# An antibody Fv against an Eggerthellaceae minor capsid protein

The starting design is an antibody Fv whose heavy and light chains close around a loop of its target, a minor capsid protein from Eggerthellaceae. Nothing here is measured in the lab: all structures and binding outcomes are computational predictions.

Target sequence: MIPPIPISVRTSSIRVRKPVESDFGGEYGEPETIENVRFEGVSAMVRDEYRLVDGAKGLLWVDATSKGAFAIPEGSLVSVDGGEWLTAASVAPFKGFGTRIHHWEIQLS

Starting design: VH: QVQLVQSGAEVKKPGASVKVSCKASGYTFTNSFMHWVRQAPGQGLEWMGEILLYNGITNYNEKFNTRVTMTRDTSTSTVYMELSSLRSEDTAVYYCVLAPPPSEDTLSNYWGQGTTVTVSS VL: DIQLTQSPSFLSASVGDRVTITCSASTSVDDIEWYQQKPGKAPKLLIYTTSDLQSGVPSRFSGSGSGTEFTLTISSLQPEDFATYYCHQDESYPYTFGQGTKLEIK

Structure prediction before any mutation:
Amino acid sequence: MIPPIPISVRTSSIRVRKPVESDFGGEYGEPETIENVRFEGVSAMVRDEYRLVDGAKGLLWVDATSKGAFAIPEGSLVSVDGGEWLTAASVAPFKGFGTRIHHWEIQLS
Amino acid sequence: QVQLVQSGAEVKKPGASVKVSCKASGYTFTNSFMHWVRQAPGQGLEWMGEILLYNGITNYNEKFNTRVTMTRDTSTSTVYMELSSLRSEDTAVYYCVLAPPPSEDTLSNYWGQGTTVTVSS
Amino acid sequence: DIQLTQSPSFLSASVGDRVTITCSASTSVDDIEWYQQKPGKAPKLLIYTTSDLQSGVPSRFSGSGSGTEFTLTISSLQPEDFATYYCHQDESYPYTFGQGTKLEIK
Repeated sequence: MIPPIPISVRTSSIRVRKPVESDFGGEYGEPETIENVRFEGVSAMVRDEYRLVDGAKGLLWVDATSKGAFAIPEGSLVSVDGGEWLTAASVAPFKGFGTRIHHWEIQLS
Repeated sequence: QVQLVQSGAEVKKPGASVKVSCKASGYTFTNSFMHWVRQAPGQGLEWMGEILLYNGITNYNEKFNTRVTMTRDTSTSTVYMELSSLRSEDTAVYYCVLAPPPSEDTLSNYWGQGTTVTVSS
Repeated sequence: DIQLTQSPSFLSASVGDRVTITCSASTSVDDIEWYQQKPGKAPKLLIYTTSDLQSGVPSRFSGSGSGTEFTLTISSLQPEDFATYYCHQDESYPYTFGQGTKLEIK
């Protein structure tokens, strides 16, 4: 079991709606839940260190061990703790020592 | 292309500390862990811990948790591993190992050349 | 800690032989990796996800297994295959390796 970011800092749940292939775009699947994630809102320090996209509302950490975790497609809609639906503007995978994904860092905008 | 160059061999007495450096070139510190793995003479591989390069968060093997410290300096693209209270059984080759973001050829890690640390009285 | 135990620890074989190395995990793991290490060199990834060959690895290498039992097979041993082989799990901290299987020429 890959050790997660400490549970004490992973206090959020998210709902995720994946984009669905369509000619016009803008269609999304049924919500799926991922628990035990970390969301951190934008701050000057976070923005400087992470090179956040314009309009980013914050950075989301999803560990491979978070309950219900999956590789969130870029462009998915994400609601943090029942909040507004944001877009997964970028998804950055982090590899562990082997070949497993350790976690994803996702910019929400 | 990515290269990891480690500091040179060290000879230490029991009770001392050693600080091994690992400089990455051809790679900007991003969404990657740097790991440290050691290998005692004629022995197998032992994972010591990891550091997340962009923010410095560490995760150590419990075996070393009280004696190991990993740090990084993003301005010089260098990672450091310090092992304190050295014992003769810490005699080993120490490798830094970069786990890059997944891509076509990046399931493999990049390994430093190794640093021999000898602990003897 | 997940202990990985390799069998055999030492193997003497001739070029052209079929060689099988086993790795037993102390608890069930989803997948393991195999590494090859030659003297004075860093380990090289051969197999990931139990059976997938890393780019550039010859097809004479294969991996299989599930649960607690995994194998690495070399179908026709070549001179460059004499090395030490390690299985590895990255599922649970601390990450662990098998104790190694040294494969030497007969």

Residues are numbered sequentially along each chain. Target F97 sits among heavy-chain H35, V37, V97 and W111 and light-chain H88, Y95 and F97. The light chain also meets target G98, T99, R100 and the N-terminus, while the heavy-chain loops lie against target F94, H102 and H103. Each variant is made from, and compared with, the best design so far, called the working design.

## The heavy-chain loops

Given heavy-chain N109→M, the variant is expected to bind far less well than the working design. In CDR-H3, the asparagine hydrogen-bonds to target K95 and the backbone of target F97. Methionine cannot replace those bonds, a likely cause, though the variant has no reliable pose to inspect.

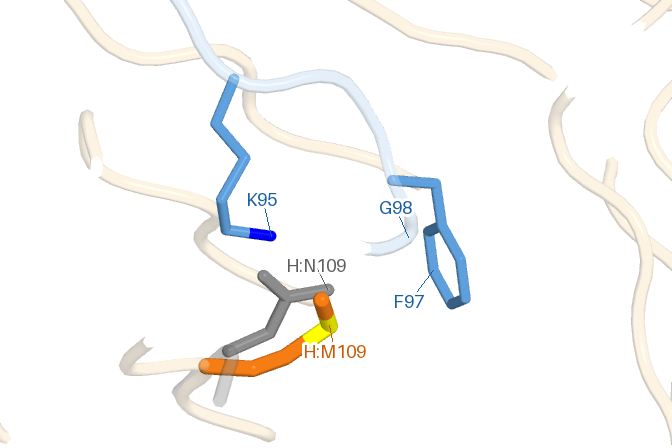
Heavy-chain N109→M overlaid on the earlier pose near target K95, F97 and G98, with the old side chain gray, the new one orange and the target blue. Dashes in these pictures mark polar contacts in a single prediction; the text goes by what most predictions agree on, which may be fewer bonds.

Heavy-chain Y54→K leaves the predicted stability of the complex about unchanged. This CDR-H2 tyrosine packs against target Y50, F94 and E105 and hydrogen-bonds to E105. Lysine loses F94 but forms a salt bridge with E105, plausibly an even trade. The working design keeps tyrosine.

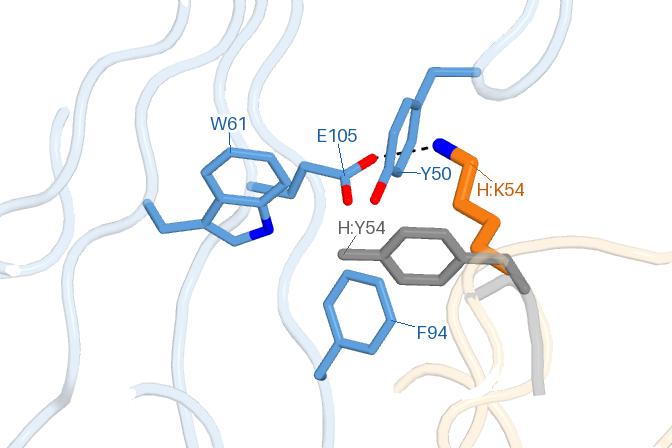
Heavy-chain Y54→K with target Y50, W61, F94 and E105.

## CDR-L3 and CDR-H3

With light-chain Y93→R, the binder is modelled to hold the target less firmly. The CDR-L3 tyrosine rests on target I2 and P3 and hydrogen-bonds to target H102. Arginine keeps only P3, and the pose shifts. A long, charged side chain may be a poor match for this largely nonpolar stretch.

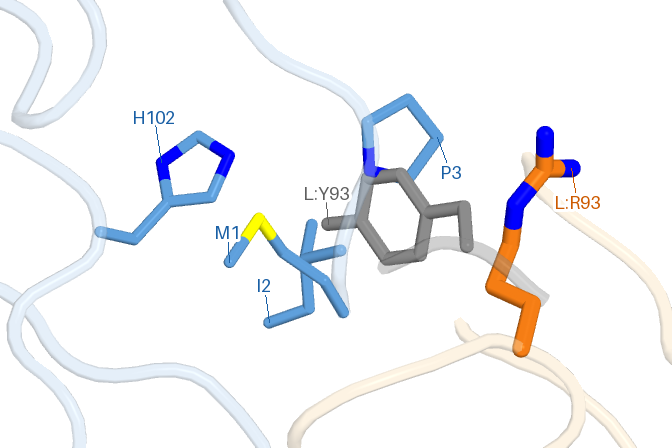
Light-chain Y93→R with target M1, I2, P3 and H102.

Next comes heavy-chain P102→Y, which gives a tighter predicted binder. Proline in CDR-H3 touches target P93, K95 and I101. Tyrosine keeps these, adds target F94 and makes a backbone hydrogen bond with P93. Unlike proline, it has a backbone NH to donate, which may matter as much as its ring. Heavy-chain N31 also moves from the target's P93 backbone to H103 and E105. This variant becomes the working design.

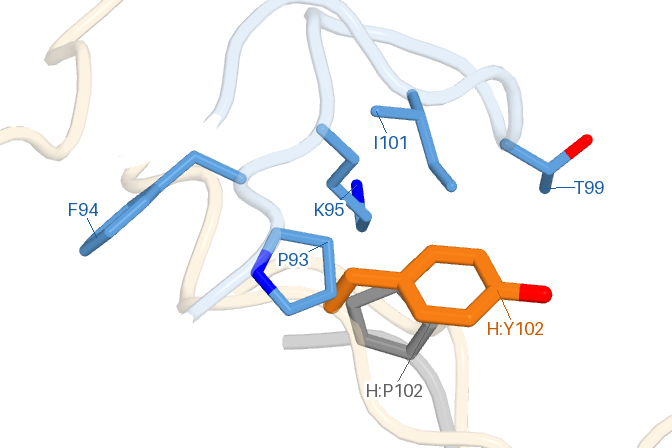
Heavy-chain P102→Y with target P93, F94, K95, T99 and I101.

In this binder, light-chain E91→V and Y93→N together boost predicted binding. Beforehand, E91 forms a salt bridge with target R100, and Y93 now only grazes the target. Valine gives up the bridge but makes backbone hydrogen bonds with target M1 and I2, while asparagine bonds to M1 through its backbone and rests on target P3. The pair may let CDR-L3 settle against the N-terminus, though neither substitution can be credited alone. Both are carried forward.

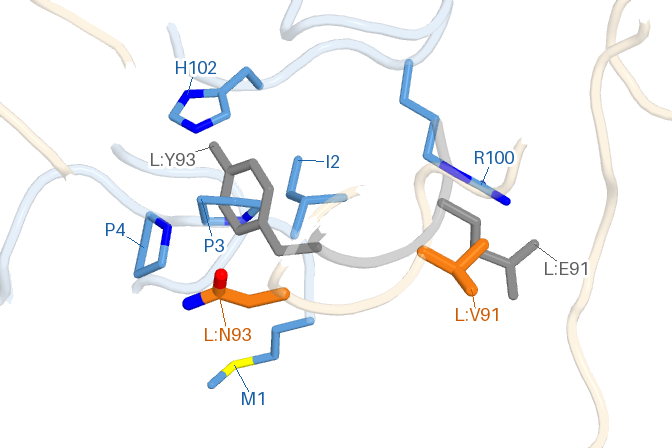
Light-chain E91→V and Y93→N with target M1, I2, P3, P4, R100 and H102.

## The light chain beside target F97 and R100

Given light-chain Y95→F, the variant is expected to fall short of the working design. Tyrosine packs against target P3 and F97 and hydrogen-bonds to the F97 backbone. Phenylalanine still touches F97 but trades P3 for target I2 and loses the bond, suggesting that the hydroxyl helps position the target loop.

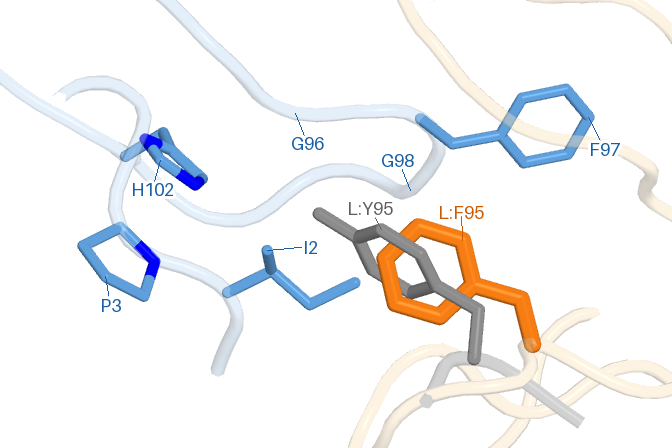
Light-chain Y95→F with target I2, P3, F97 and H102.

Light-chain D30→E has little effect on the complex's computed stability. The CDR-L1 aspartate hardly reaches target R100. The longer glutamate forms a salt bridge with it, as does neighboring light-chain D31. These bridges may add little because light-chain D90 already pairs with R100. The substitution is not kept.

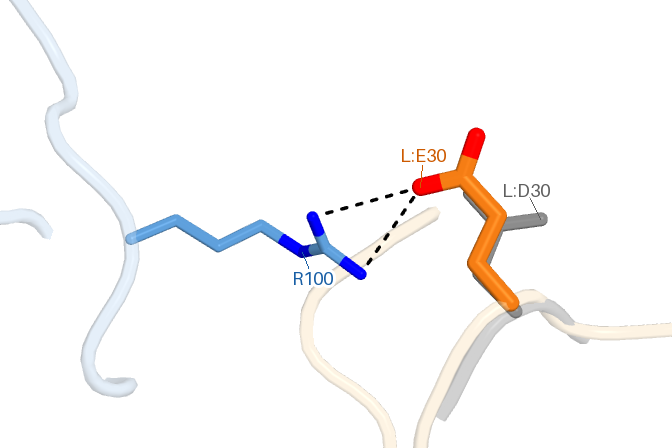
Light-chain D30→E with target R100.

## CDR-H2 and the rim of the interface

With heavy-chain Y54→D, the predicted hold on the target is much weaker. In the working design, the tyrosine now packs against target V46, Y50, L59 and W61 and hydrogen-bonds to target E40 and the V46 backbone. Aspartate retains only Y50 and brings negative charge close to target E105. Since lysine was tolerated earlier, repulsion probably compounds the lost packing.

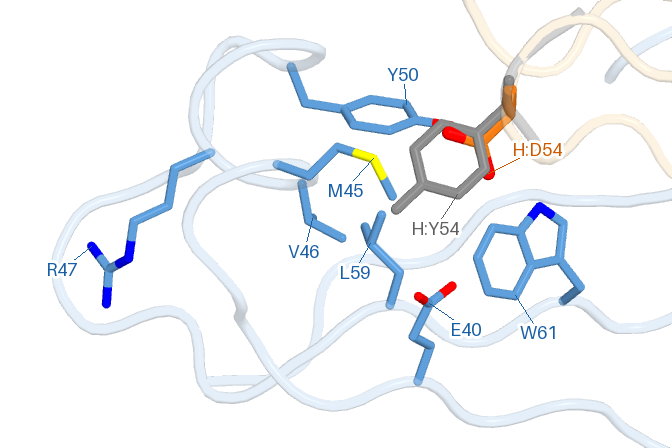
Heavy-chain Y54→D with target E40, V46, Y50, L59 and W61.

Heavy-chain T58→D and light-chain D90→M are evaluated together, and the result is a far looser predicted binder. T58 only brushes target P6, whereas D90 hydrogen-bonds to the backbone of target T99 and forms a salt bridge with target R100. No dependable pose emerges. Losing the aspartate is the likelier cause, but the pair cannot establish that.

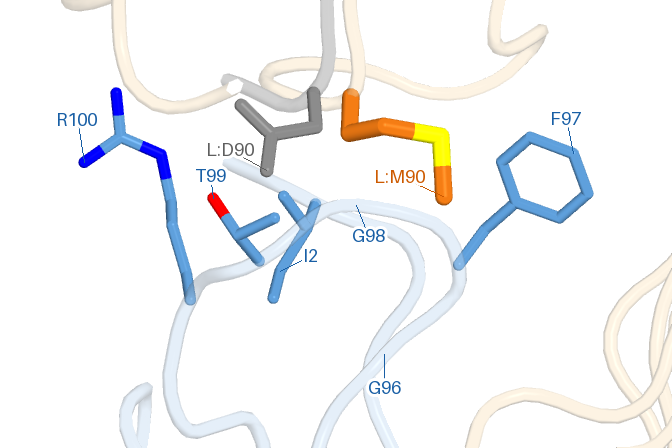
Light-chain D90→M overlaid on the earlier pose near target G98, T99 and R100.

## Around the target's central loop

In this binder, heavy-chain F33→N and H35→E sharply reduce predicted binding. In CDR-H1, F33 lies against target H102 and H103, and H35 against target F97. The model cannot place the variant confidently. Removing both rings and putting a charge beside F97 plausibly spoils the pocket.

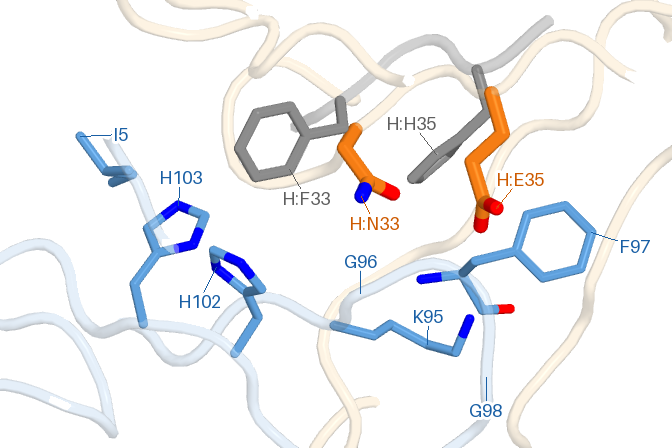
Heavy-chain F33→N and H35→E overlaid on the earlier pose near target F97, H102 and H103.

Given heavy-chain T30→D and N109→D, the variant is expected to fall far short of the working design, and it has no trustworthy pose. T30 rests on target F94, while N109 bonds to target K95 and the F97 backbone. Aspartate might seem suited to K95, but it lacks asparagine's hydrogen-bond donor. That would fit the methionine result, although T30→D may also contribute.

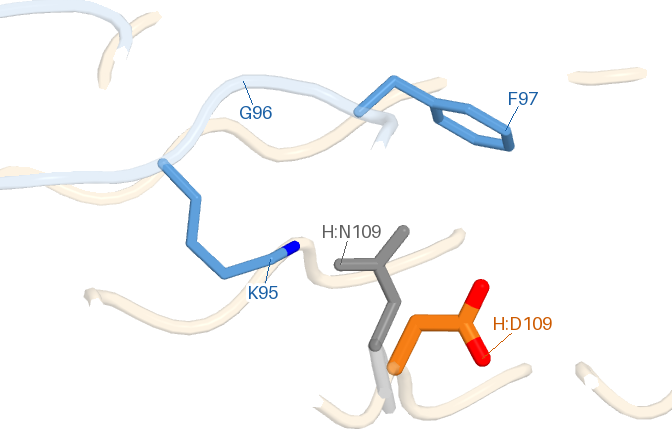
Heavy-chain N109→D overlaid on the earlier pose near target K95, G96 and F97.

Light-chain D90→H greatly destabilizes the modelled complex, leaving its pose uncertain. Histidine is bulkier and lacks the negative charge with which aspartate meets target R100. Here position 90 changes alone, strengthening the inference that it needs a small acidic side chain.

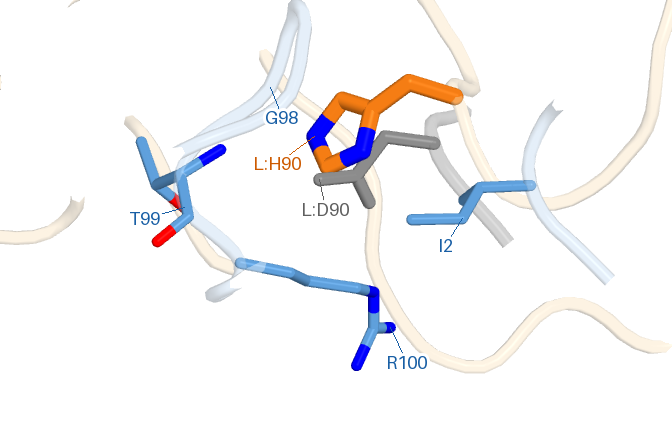
Light-chain D90→H overlaid on the earlier pose near target G98, T99 and R100.

With heavy-chain F33→L and light-chain N93→Y, the binder is predicted to hold the target less firmly. Leucine keeps target H102 but loses H103. Tyrosine keeps target P3 but loses the backbone bond with M1, and light-chain V91 and Y95 lose hydrogen bonds too. Either substitution could be responsible.

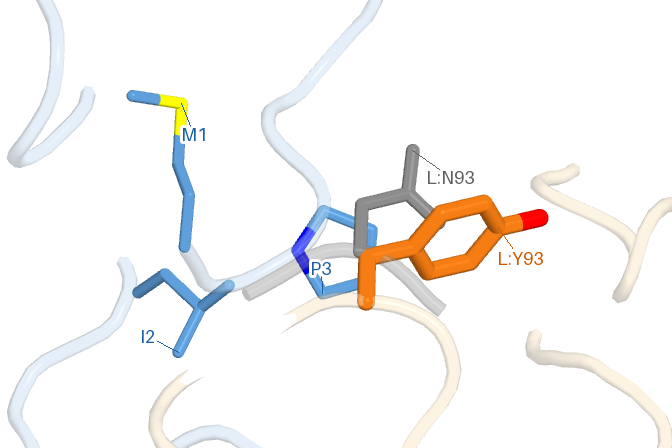
Light-chain N93→Y with target M1, I2 and P3.

Next is heavy-chain A99→F, which yields a far looser binder in the model. This CDR-H3 alanine sits just within reach of target K95 and G96. The variant cannot be posed reliably, but the gap is probably too narrow for a phenyl ring. A light contact need not mean spare room.

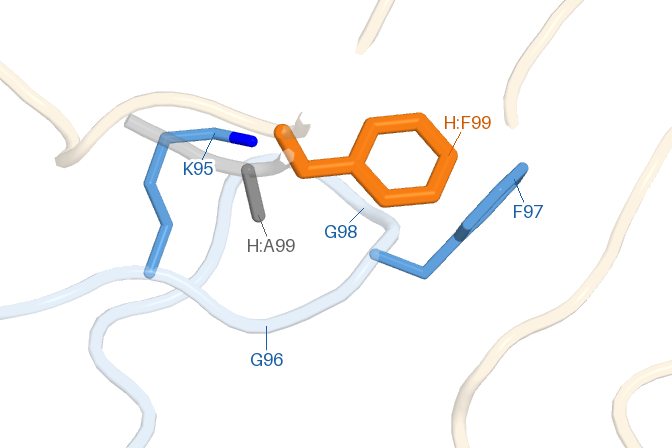
Heavy-chain A99→F overlaid on the earlier pose near target K95, G96, F97 and G98.

## The pocket wall and flanking loops

In this binder, heavy-chain H35→F and L52→F strongly reduce computed binding. H35 lines the pocket for target F97, and L52 in CDR-H2 rests on target W61. Larger aromatic side chains may crowd either site, but with no credible pose the cause remains open.

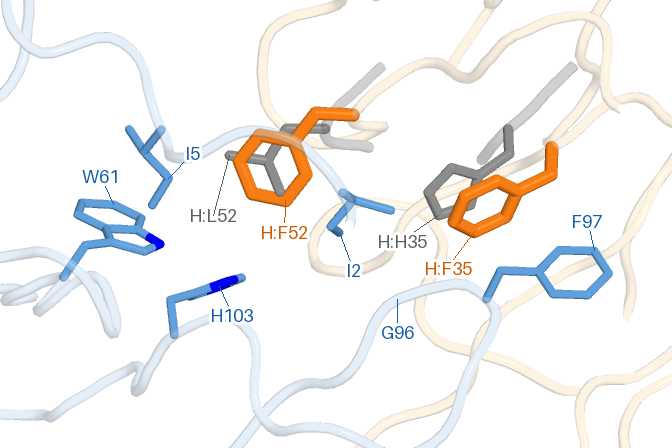
Heavy-chain H35→F and L52→F with target I5, W61, F97 and H103.

Given heavy-chain Y102→P and light-chain V91→E, both returns to starting residues, the variant is expected to bind far less well. Proline loses target I101 and the backbone bond with target P93. Glutamate keeps the backbone bonds with target M1 and I2, so those do not require valine, and regains the salt bridge with target R100. The loss agrees with the earlier predicted gain from tyrosine, though the pair does not isolate it.

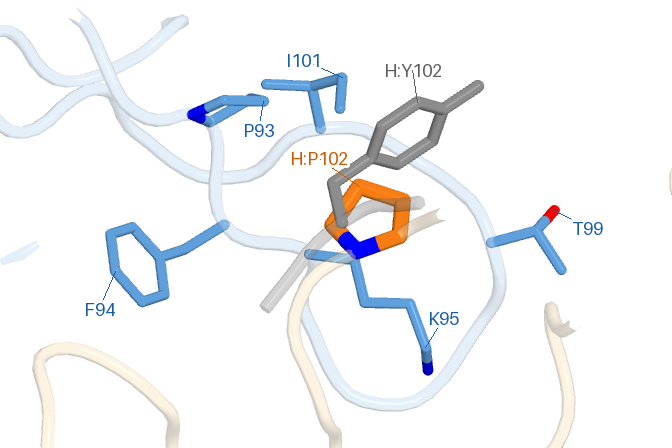
Heavy-chain Y102→P with target P93, F94, K95, T99 and I101.

## What the target asks of a binder

The best design carries heavy-chain P102→Y and light-chain E91→V and Y93→N. It is predicted to bind far better than the starting design, with moderate confidence in the modelled interface.

Final design: VH: QVQLVQSGAEVKKPGASVKVSCKASGYTFTNSFMHWVRQAPGQGLEWMGEILLYNGITNYNEKFNTRVTMTRDTSTSTVYMELSSLRSEDTAVYYCVLAPPYSEDTLSNYWGQGTTVTVSS VL: DIQLTQSPSFLSASVGDRVTITCSASTSVDDIEWYQQKPGKAPKLLIYTTSDLQSGVPSRFSGSGSGTEFTLTISSLQPEDFATYYCHQDVSNPYTFGQGTKLEIK

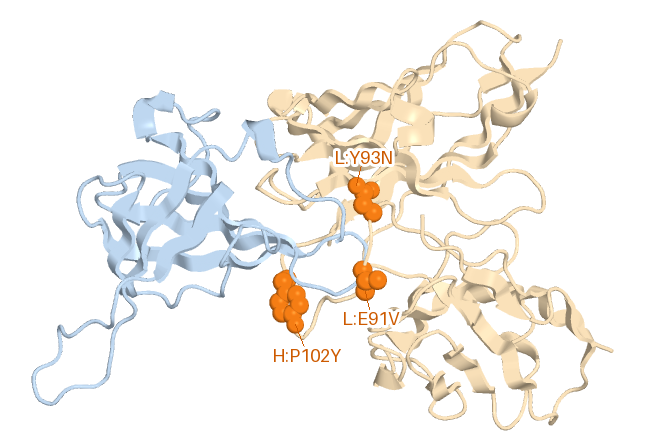
The final complex, with the target pale blue, the binder pale orange and side chains that differ from the start as orange spheres.

The predictions favor a snug pocket for target F97, edged by precise polar contacts: asparagine at heavy-chain 109, aspartate at light-chain 90 and the tyrosine hydroxyl at light-chain 95. They favor a small residue at heavy-chain 99 and, on evidence from paired substitutions only, keeping heavy-chain F33, H35 and L52.

On the flanks, they favor tyrosine over proline at heavy-chain 102, beside target P93 and F94, and the light-chain V91 and N93 pair along the N-terminus. Heavy-chain 54 suits tyrosine, and tolerated lysine in the starting design.

The predictions argue against an acid at heavy-chain 54 near target E105, arginine at light-chain 93, and added bulk against the central loop. Extra salt bridges to target R100 bring no evident gain, so the one to protect is that made by light-chain D90.